Biochemist: The target is a putative pterin-4-alpha-carbinolamine dehydratase from Rhodobacterales: MSDILSDEARHLLLEPLLKNGWALAEGRDALVKTYKFDSFVDAFGWMTRVAMWAEKWDHHPAWRNVYKTVEVELWSHDLGGLCAQDAKLARKMDSLICQSC

The starting binder is a nanobody, numbered sequentially: QVQLQESGGGSVQAGGSLKLSCAASGRLDDDYAMGWFRQAPGQDREFVATILDDGDTLYADSVKGRFTISRDNAKNTGYLQMNSLKPEDTAVYYCAATSSYDFSRLSSIDYWGQGTQVTVSS

Here is the predicted structure of the unmutated complex.
């Protein structure tokens, strides 16, 4: 589980994320996305739901919350770049945005 | 120790449908994904679809919109509904289980089934 993504894995796992608002950080092998919510409580609630999955998978995001905004950066510190678990958490973060729409 | 057994393969005319099943004997941990790969003669084994531990699904581009993966955790069984089948879908289909999200690496698969033949004739 602990390998930097191959080119094939980047096509399979990262390309859908890039089409859904994620971006690669400039000059670094990391995924970044900024989420904007209707309220602070919505932002914090979303972060809490993400945190439950991050703890289950033992894979935690680098993120900051200012009011209605959450800025996220995903990468694997021990590998110095993106691994499959980064992509998995990114997909979960997107899926948790609208649980009741 | 987990063993995977596929069923539901067979021959069908182009445009037809088949449903594959994969029964796991033994216990998969809660964080395992179940998936399907296929191998045509003379080709490498290729990814078809997976359903993750949280219920999310991923599909190869070649099968999107035609195949649907599902699982029944109570029966420890995964399913692949294959619609609008094409001769190009002819292959041996293998069930797979893994705790890895990296489906591009066959070495990341923890358990393989023995395979079931699907033949689509024009």
């Amino acid at each position: 589980m602990s390998d930097i993504l191959s080119d094939e894995a980047r096509h399979l796992l990262l390309e859908p994320l890039l089409k859904n608002g994620w971006a690669l950080a400039e000059g670094r092998d990391a995924l970044v996305k900024t989420y904007k919510f209707d309220s602070f409580v919505d932002a914090f609630g979303w972060m809490t739901r993400v945190a439950m999955w991050a703890e289950k998978w033992d894979h935690h995001p680098a993120w900051r919350n200012v009011y209605k905004t959450v800025e996220v950066e995903l990468w694997s510190h021990d590998l110095g770049g993106l691994c499959a678990q980064d992509a998995k958490l990114a997909r979960k973060m997107d899926s948790l945005i609208c649980q009741s729409c | 120790q987990v063993q995977l057994q596929e069923s539901g393969g067979g021959s069908v005319q182009a445009g037809g449908s088949l449903k594959l099943s994969c029964a796991a004997s033994g216990r998969l941990d809660d964080d395992y994904a179940m998936g399907w790969f296929r191998q045509a003669p003379g080709q490498d084994r290729e990814f078809v679809a997976t359903i993750l531990d949280d219920g999310d699904t991923l599909y190869a581009d070649s099968v999107k919109g035609r195949f649907t993966i599902s699982r029944d955790n109570a029966k420890n069984t995964g399913y692949l509904q294959m619609n609008s089948l094409k001769p190009e879908d002819t292959a041996v289909y293998y069930c797979a289980a893994t705790s890895s999200y990296d489906f591009s690496r066959l070495s990341s698969i923890d358990y393989w089934g023995q395979g079931t033949q699907v033949t689509v004739s024009s």

Structural biologist: All structures and binding changes here are computed predictions, not laboratory measurements.

Biochemist: Will the target be bound less tightly after mutating the binder's Ser104 to Tyr, Arg105 to Asn and Ser108 to Leu?

Structural biologist: No, far more tightly by prediction, so this mutant becomes the template. In CDR3, Tyr104 keeps serine's contacts with target Glu8 and Ala9 and also reaches Leu12. Leu108 settles against target Met1, where serine had no lasting partner. Asn105 gives up arginine's hydrogen bond to the target's Ile4 backbone and only grazes Asp3. Elsewhere, binder Asp31 gains a salt bridge to target Lys88. Extra nonpolar contact plausibly helps, though no single mutation can take the credit.

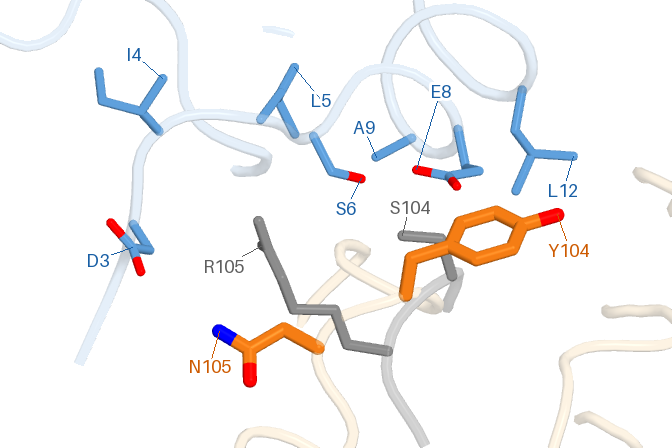
Ser104 to Tyr and Arg105 to Asn near target Asp3, Glu8 and Leu12, with old side chains gray, new ones orange and target residues blue. Here and below, any dashes link polar atoms that lie close in one sampled model; the discussion ignores those that don't recur across predictions.

Biochemist: Would Ser100 to His, Asp102 to Tyr and Tyr104 to Gln hurt how this binder sticks?

Structural biologist: Yes, it's predicted to hurt badly, leaving no reliable pose. Ser100 and Asp102 only skim the target, so larger rings may not fit there, while glutamine removes the ring lying against target Leu12.

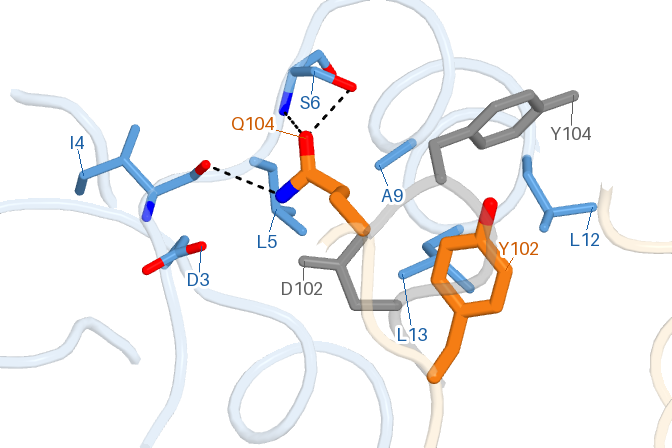
Tyr104 to Gln and Asp102 to Tyr near target Leu5, Ala9 and Leu12.

Biochemist: If you tried Asp56 to Glu and Thr57 to Ala, what would you anticipate?

Structural biologist: A predicted improvement, and both CDR2 mutations join the template. Either acid at 56 rests against target Arg91 and forms a salt bridge with it, while neither residue at 57 makes steady contact. The contacts don't explain the gain.

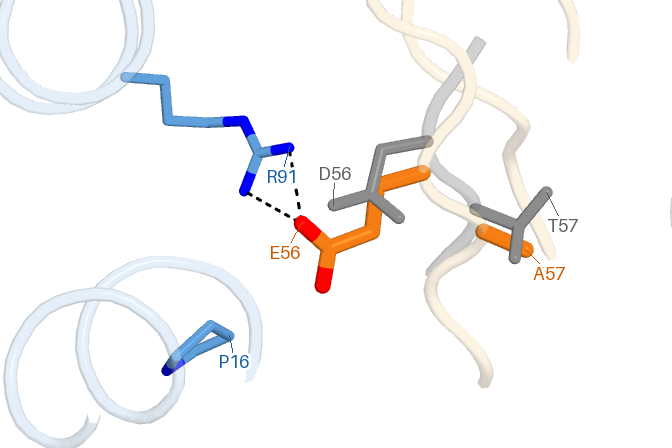
Asp56 to Glu and Thr57 to Ala with target Pro16 and Arg91.

Biochemist: Will binding be weaker after Asp31 to Glu and Leu58 to Trp?

Structural biologist: Yes, much weaker in the model. In CDR1, Asp31 hydrogen-bonds to target Trp57 and pairs with Lys88. The longer glutamate still touches both but loses that bond and salt bridge, pairing with target Lys92 instead. Trp58 meets target Leu12 as leucine did, yet the binder's framework contacts, Phe47 with Leu12 and Asp61 with target His11, disappear, suggesting a shifted fit.

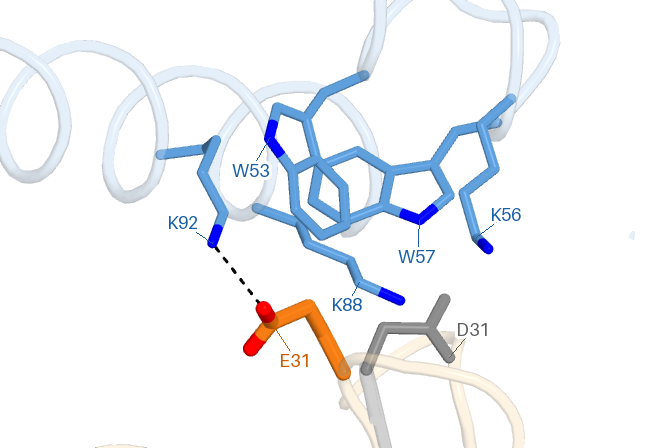
Asp31 to Glu among target Trp57, Lys88 and Lys92.

Biochemist: Would Glu56 to Asp, Asp102 to Asn and Tyr104 to Asn hurt binding?

Structural biologist: Yes, a severe loss is predicted, and the binder cannot be placed with confidence. Aspartate at 56 already paired with target Arg91 in an earlier template, so I suspect the missing ring at 104 or charge at 102 matters more.

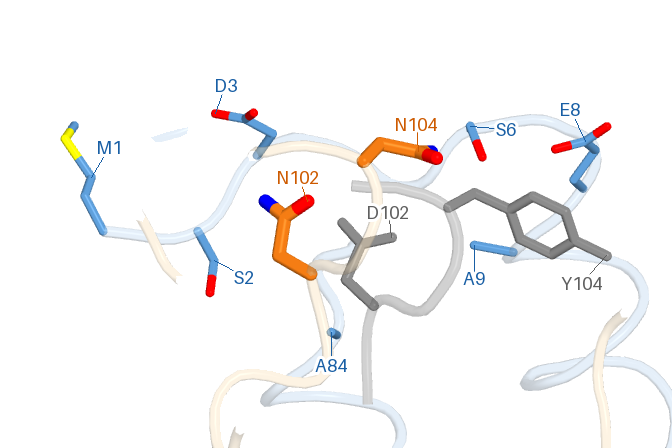
Tyr104 to Asn and Asp102 to Asn near target Asp3, Glu8 and Ala9.

Biochemist: What would you expect from Glu56 to Asp, Tyr101 to Lys and Asp102 to Phe?

Structural biologist: A steep decline in predicted binding, without a dependable pose. The template's Tyr101 lies against target Leu13, Lys88 and Arg91. Lysine would bring positive charge toward those basic side chains, and phenylalanine at 102 may add crowding.

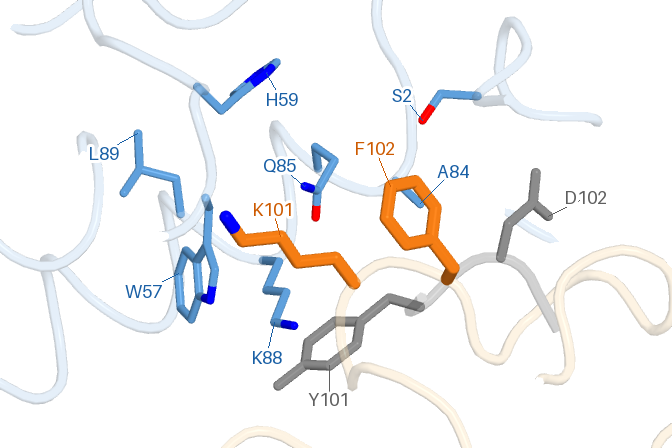
Asp102 to Phe and Tyr101 to Lys, overlaid on the template's pose near target Ala84 and Lys88.

Biochemist: Will the target be held less tightly after Phe103 to Tyr and Tyr104 to Trp?

Structural biologist: Yes, far less tightly, the model suggests, with no clear binding arrangement. Both original rings touch target Leu12. An added hydroxyl and a larger ring may fit that nonpolar patch poorly, even though both residues stay aromatic.

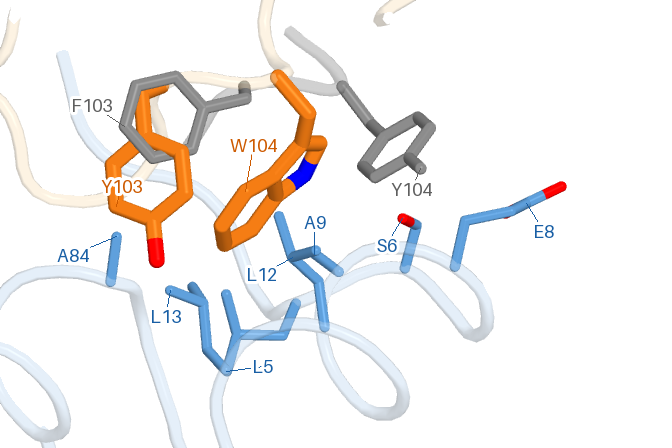
Tyr104 to Trp and Phe103 to Tyr, superimposed on the template's pose by target Ala9, Leu12 and Leu13.

Biochemist: Would Phe103 to Leu and Tyr104 to Phe harm the interaction?

Structural biologist: Yes, it's predicted to suffer greatly. Leu103 only brushes target Leu12, and binder Tyr101 loses its packing against target Arg91. Phe104 retains tyrosine's partners, so reduced contact at 103 is a reasonable suspect, but the missing hydroxyl could also matter.

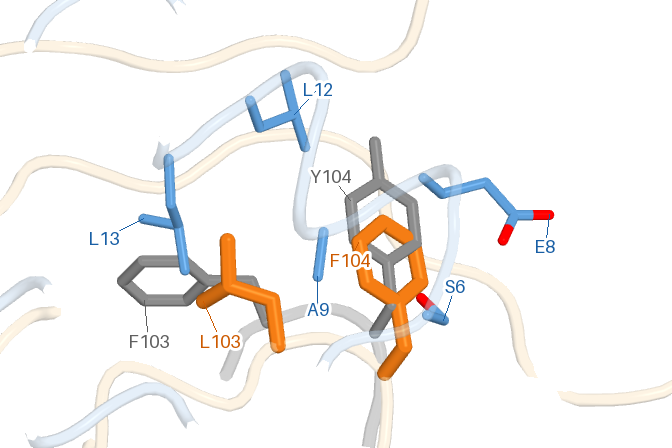
Tyr104 to Phe and Phe103 to Leu beside target Glu8, Ala9 and Leu12.

Biochemist: If you tried Ser99 to Glu and Tyr104 to Ser, what would happen?

Structural biologist: A large drop in computed binding. Residue 99 keeps its backbone hydrogen bond to target Lys88. Ser104 hydrogen-bonds to target Ser6 but no longer covers Glu8, Ala9 and Leu12, probably a poor trade. Binder Asp31 also loses its salt bridge to Lys88.

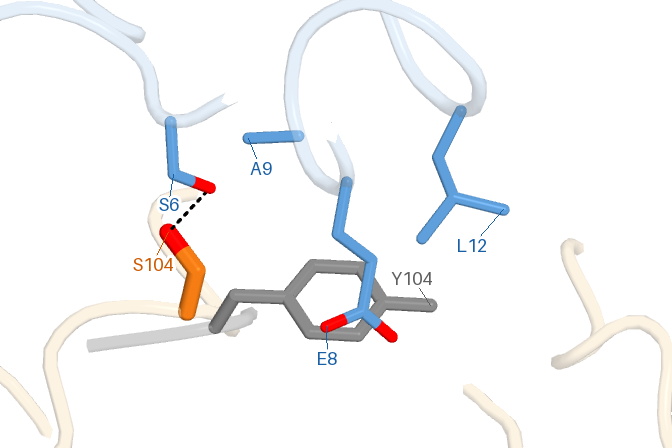
Tyr104 to Ser with target Ser6, Glu8, Ala9 and Leu12.

Biochemist: Will binding loosen after Asp30 to Leu, Tyr59 to Leu and Tyr101 to Arg?

Structural biologist: Yes, drastically in the prediction, which offers no trustworthy pose. Leucine cannot replace Asp30's salt bridge to target Lys56, and Arg101 may be repelled by target Lys88 and Arg91. Tyr59 has only a glancing contact with target Leu12, so its part is unclear.

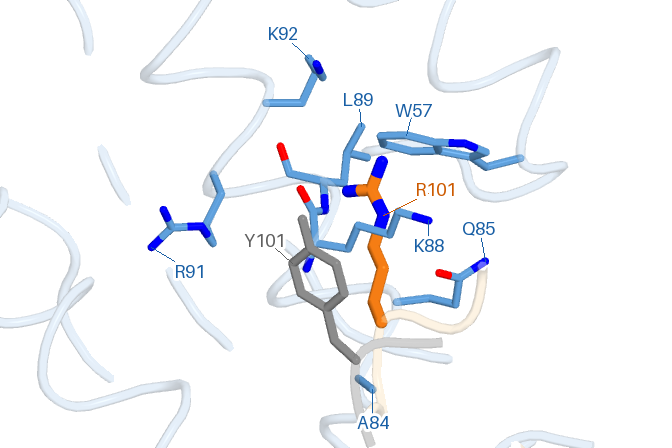
Tyr101 to Arg, laid onto the template's pose near target Lys88 and Arg91.

Biochemist: Would Asp31 to Ala, Ser99 to Tyr and Asp102 to Asn hurt?

Structural biologist: Yes, modelled binding falls sharply, and the pose becomes uncertain. Alanine lacks the carboxylate that suits target Trp57 and Lys88. Binder Ser99 also bonds to that lysine through the backbone, an arrangement a bulky tyrosine might disturb.

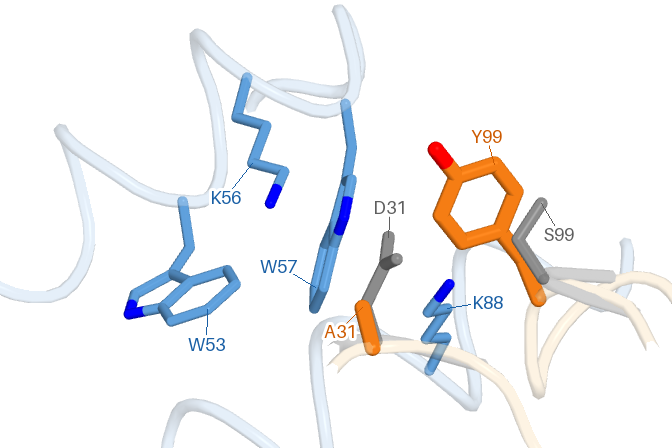
Asp31 to Ala and Ser99 to Tyr, placed on the template's pose beside target Trp57 and Lys88.

Biochemist: What do you anticipate for Tyr104 to Lys and Leu108 to Gln?

Structural biologist: A major predicted decline, despite new polar bonds. Lys104 forms a salt bridge with target Glu8 but leaves Ala9 and Leu12. Gln108 stays against target Met1 and adds a hydrogen bond to its backbone, while binder Asp61 loses its bond to target His11. The new bonds apparently cannot repay the lost contacts.

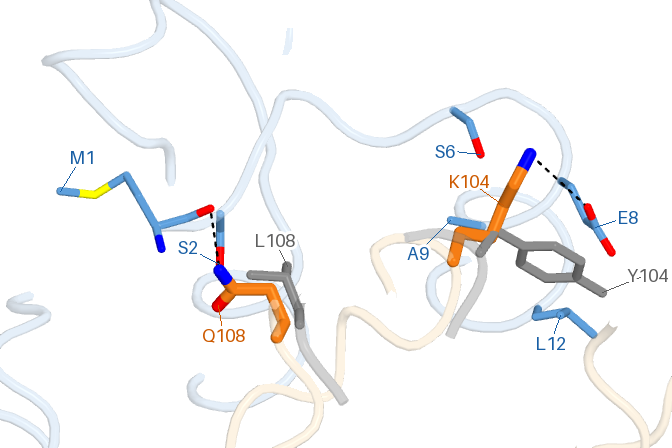
Tyr104 to Lys and Leu108 to Gln near target Met1, Glu8 and Leu12.

Biochemist: Will the target be bound less tightly after Leu52 to Phe and Ser100 to Asn?

Structural biologist: No, tighter binding is predicted, and this mutant becomes the template. Phe52 in CDR2 lies against target Arg91 as leucine did, and aromatic rings often suit arginine. Asn100 hydrogen-bonds to the target's Met1 backbone, where serine had no stable contact. Binder Phe103 picks up target Leu13 as Tyr101 releases it. Either mutation, or both, could be responsible.

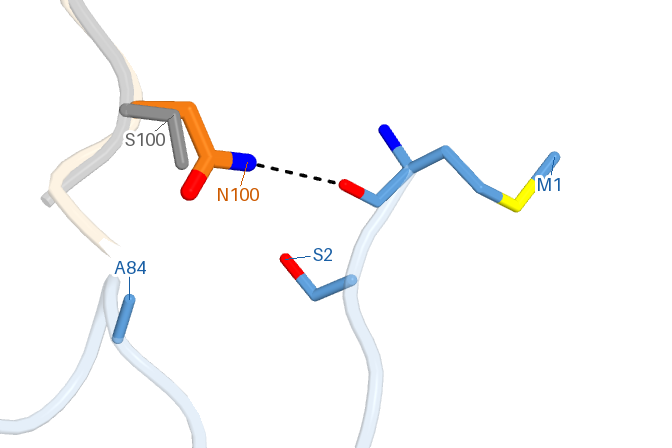
Ser100 to Asn with target Met1, Ser2 and Ala84.

Biochemist: Would Ser99 to Tyr and Asp102 to Trp hurt the binder's hold?

Structural biologist: Yes, it should hurt greatly, and no convincing pose is predicted. Ser99 sits by target Lys88, and Asp102 lightly touches target Asp3, Leu5, Ala9 and Ala84. Light contact need not mean spare room, and these large rings may displace CDR3.

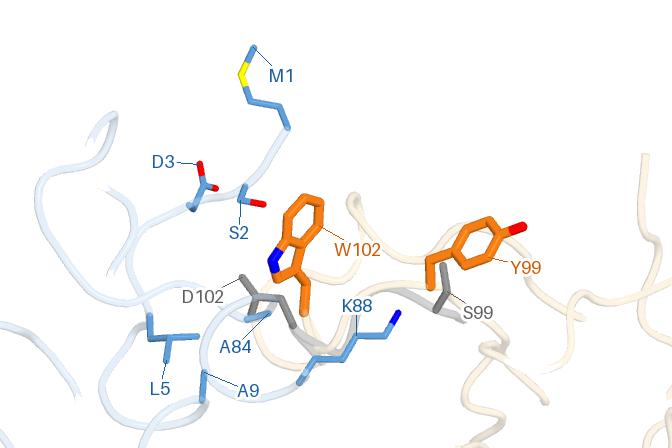
Asp102 to Trp and Ser99 to Tyr near target Leu5, Ala84 and Lys88.

Biochemist: If you tried Asp31 to Glu and Tyr101 to Thr, what would you expect?

Structural biologist: Much weaker predicted binding. Glu31 loses aspartate's hold on target Trp57 and Lys88 and merely grazes Lys56. Thr101 touches target Gln85 rather than Lys88. Both positions thus let go of the same lysine, a likely source of the loss.

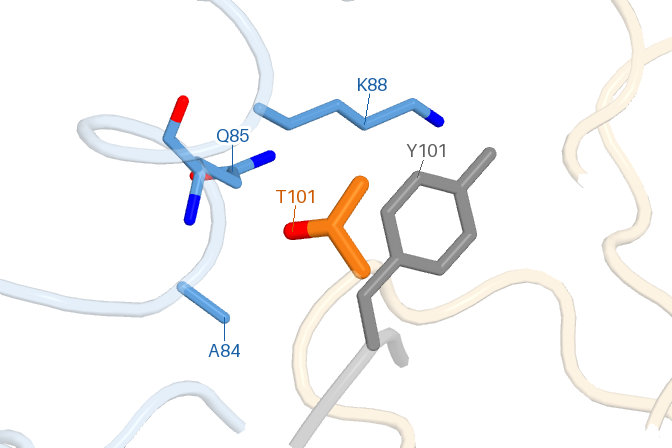
Tyr101 to Thr near target Gln85 and Lys88, with the template laid onto the mutant's pose.

Biochemist: Will binding weaken after Glu56 to Gly, Asp102 to Asn and Tyr104 to Thr?

Structural biologist: Yes, by a wide margin in the model. Glycine forfeits the salt bridge to target Arg91, while Asn102 makes only faint contacts, as aspartate did. Thr104 keeps target Glu8 and Ala9 and hydrogen-bonds to Ser6, but both it and binder Phe103 come away from target Leu12. The lost charge pair and packing may both contribute.

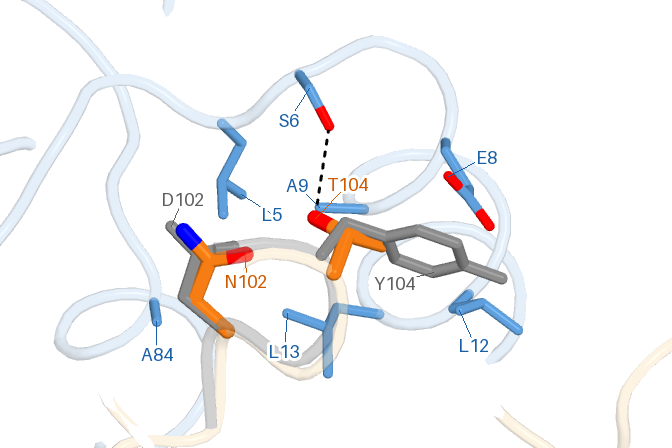
Tyr104 to Thr and Asp102 to Asn near target Ser6, Ala9 and Leu12.

Biochemist: Which design comes out best overall?

Structural biologist: The one carrying Leu52 to Phe, Asp56 to Glu, Thr57 to Ala, Ser100 to Asn, Ser104 to Tyr, Arg105 to Asn and Ser108 to Leu. It is predicted to bind far better than the starting nanobody, with a confidently modelled interface: QVQLQESGGGSVQAGGSLKLSCAASGRLDDDYAMGWFRQAPGQDREFVATIFDDGEALYADSVKGRFTISRDNAKNTGYLQMNSLKPEDTAVYYCAATSNYDFYNLSLIDYWGQGTQVTVSS

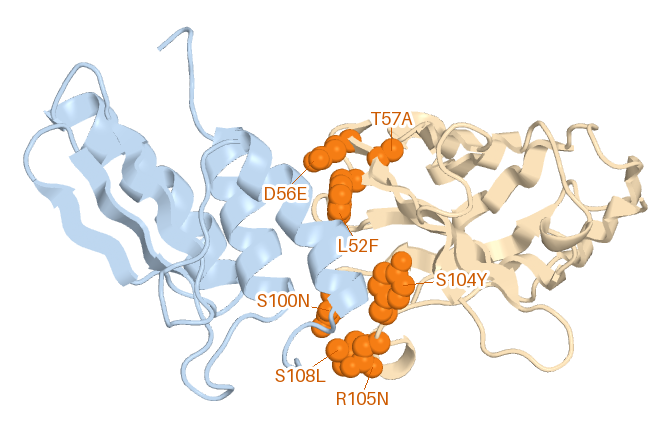
The whole final complex, with the target pale blue, the binder pale orange and side chains that differ from the start as orange spheres.

Biochemist: What does this target want from a binder?

Structural biologist: The predictions favor nonpolar cover around target Leu12, supplied by binder Phe47, Leu58, Phe103 and Tyr104. They also favor acids facing the target's basic residues: Asp30 for Lys56, Asp31 for Lys88 and nearby Trp57, and Asp54 and Glu56 for Arg91. The binder's Tyr101 and Phe52 add aromatic packing against Lys88 and Arg91, respectively. At the target's N-terminus, binder Leu108 covers Met1 while Asn100 and Asn105 hydrogen-bond to Met1 and Asp3; framework Asp61 bonds to target His11.

They disfavor replacing the binder's Tyr104, Phe103 or Asp31, even conservatively, putting positive charge at 101, or adding bulky rings at 99 and 102. Those mutations all come in combinations, so each warning is an inference. The broader predicted preference is to preserve the packing on target Leu12 and the charge pairing at Lys88 and Arg91 rather than trade them for new polar bonds.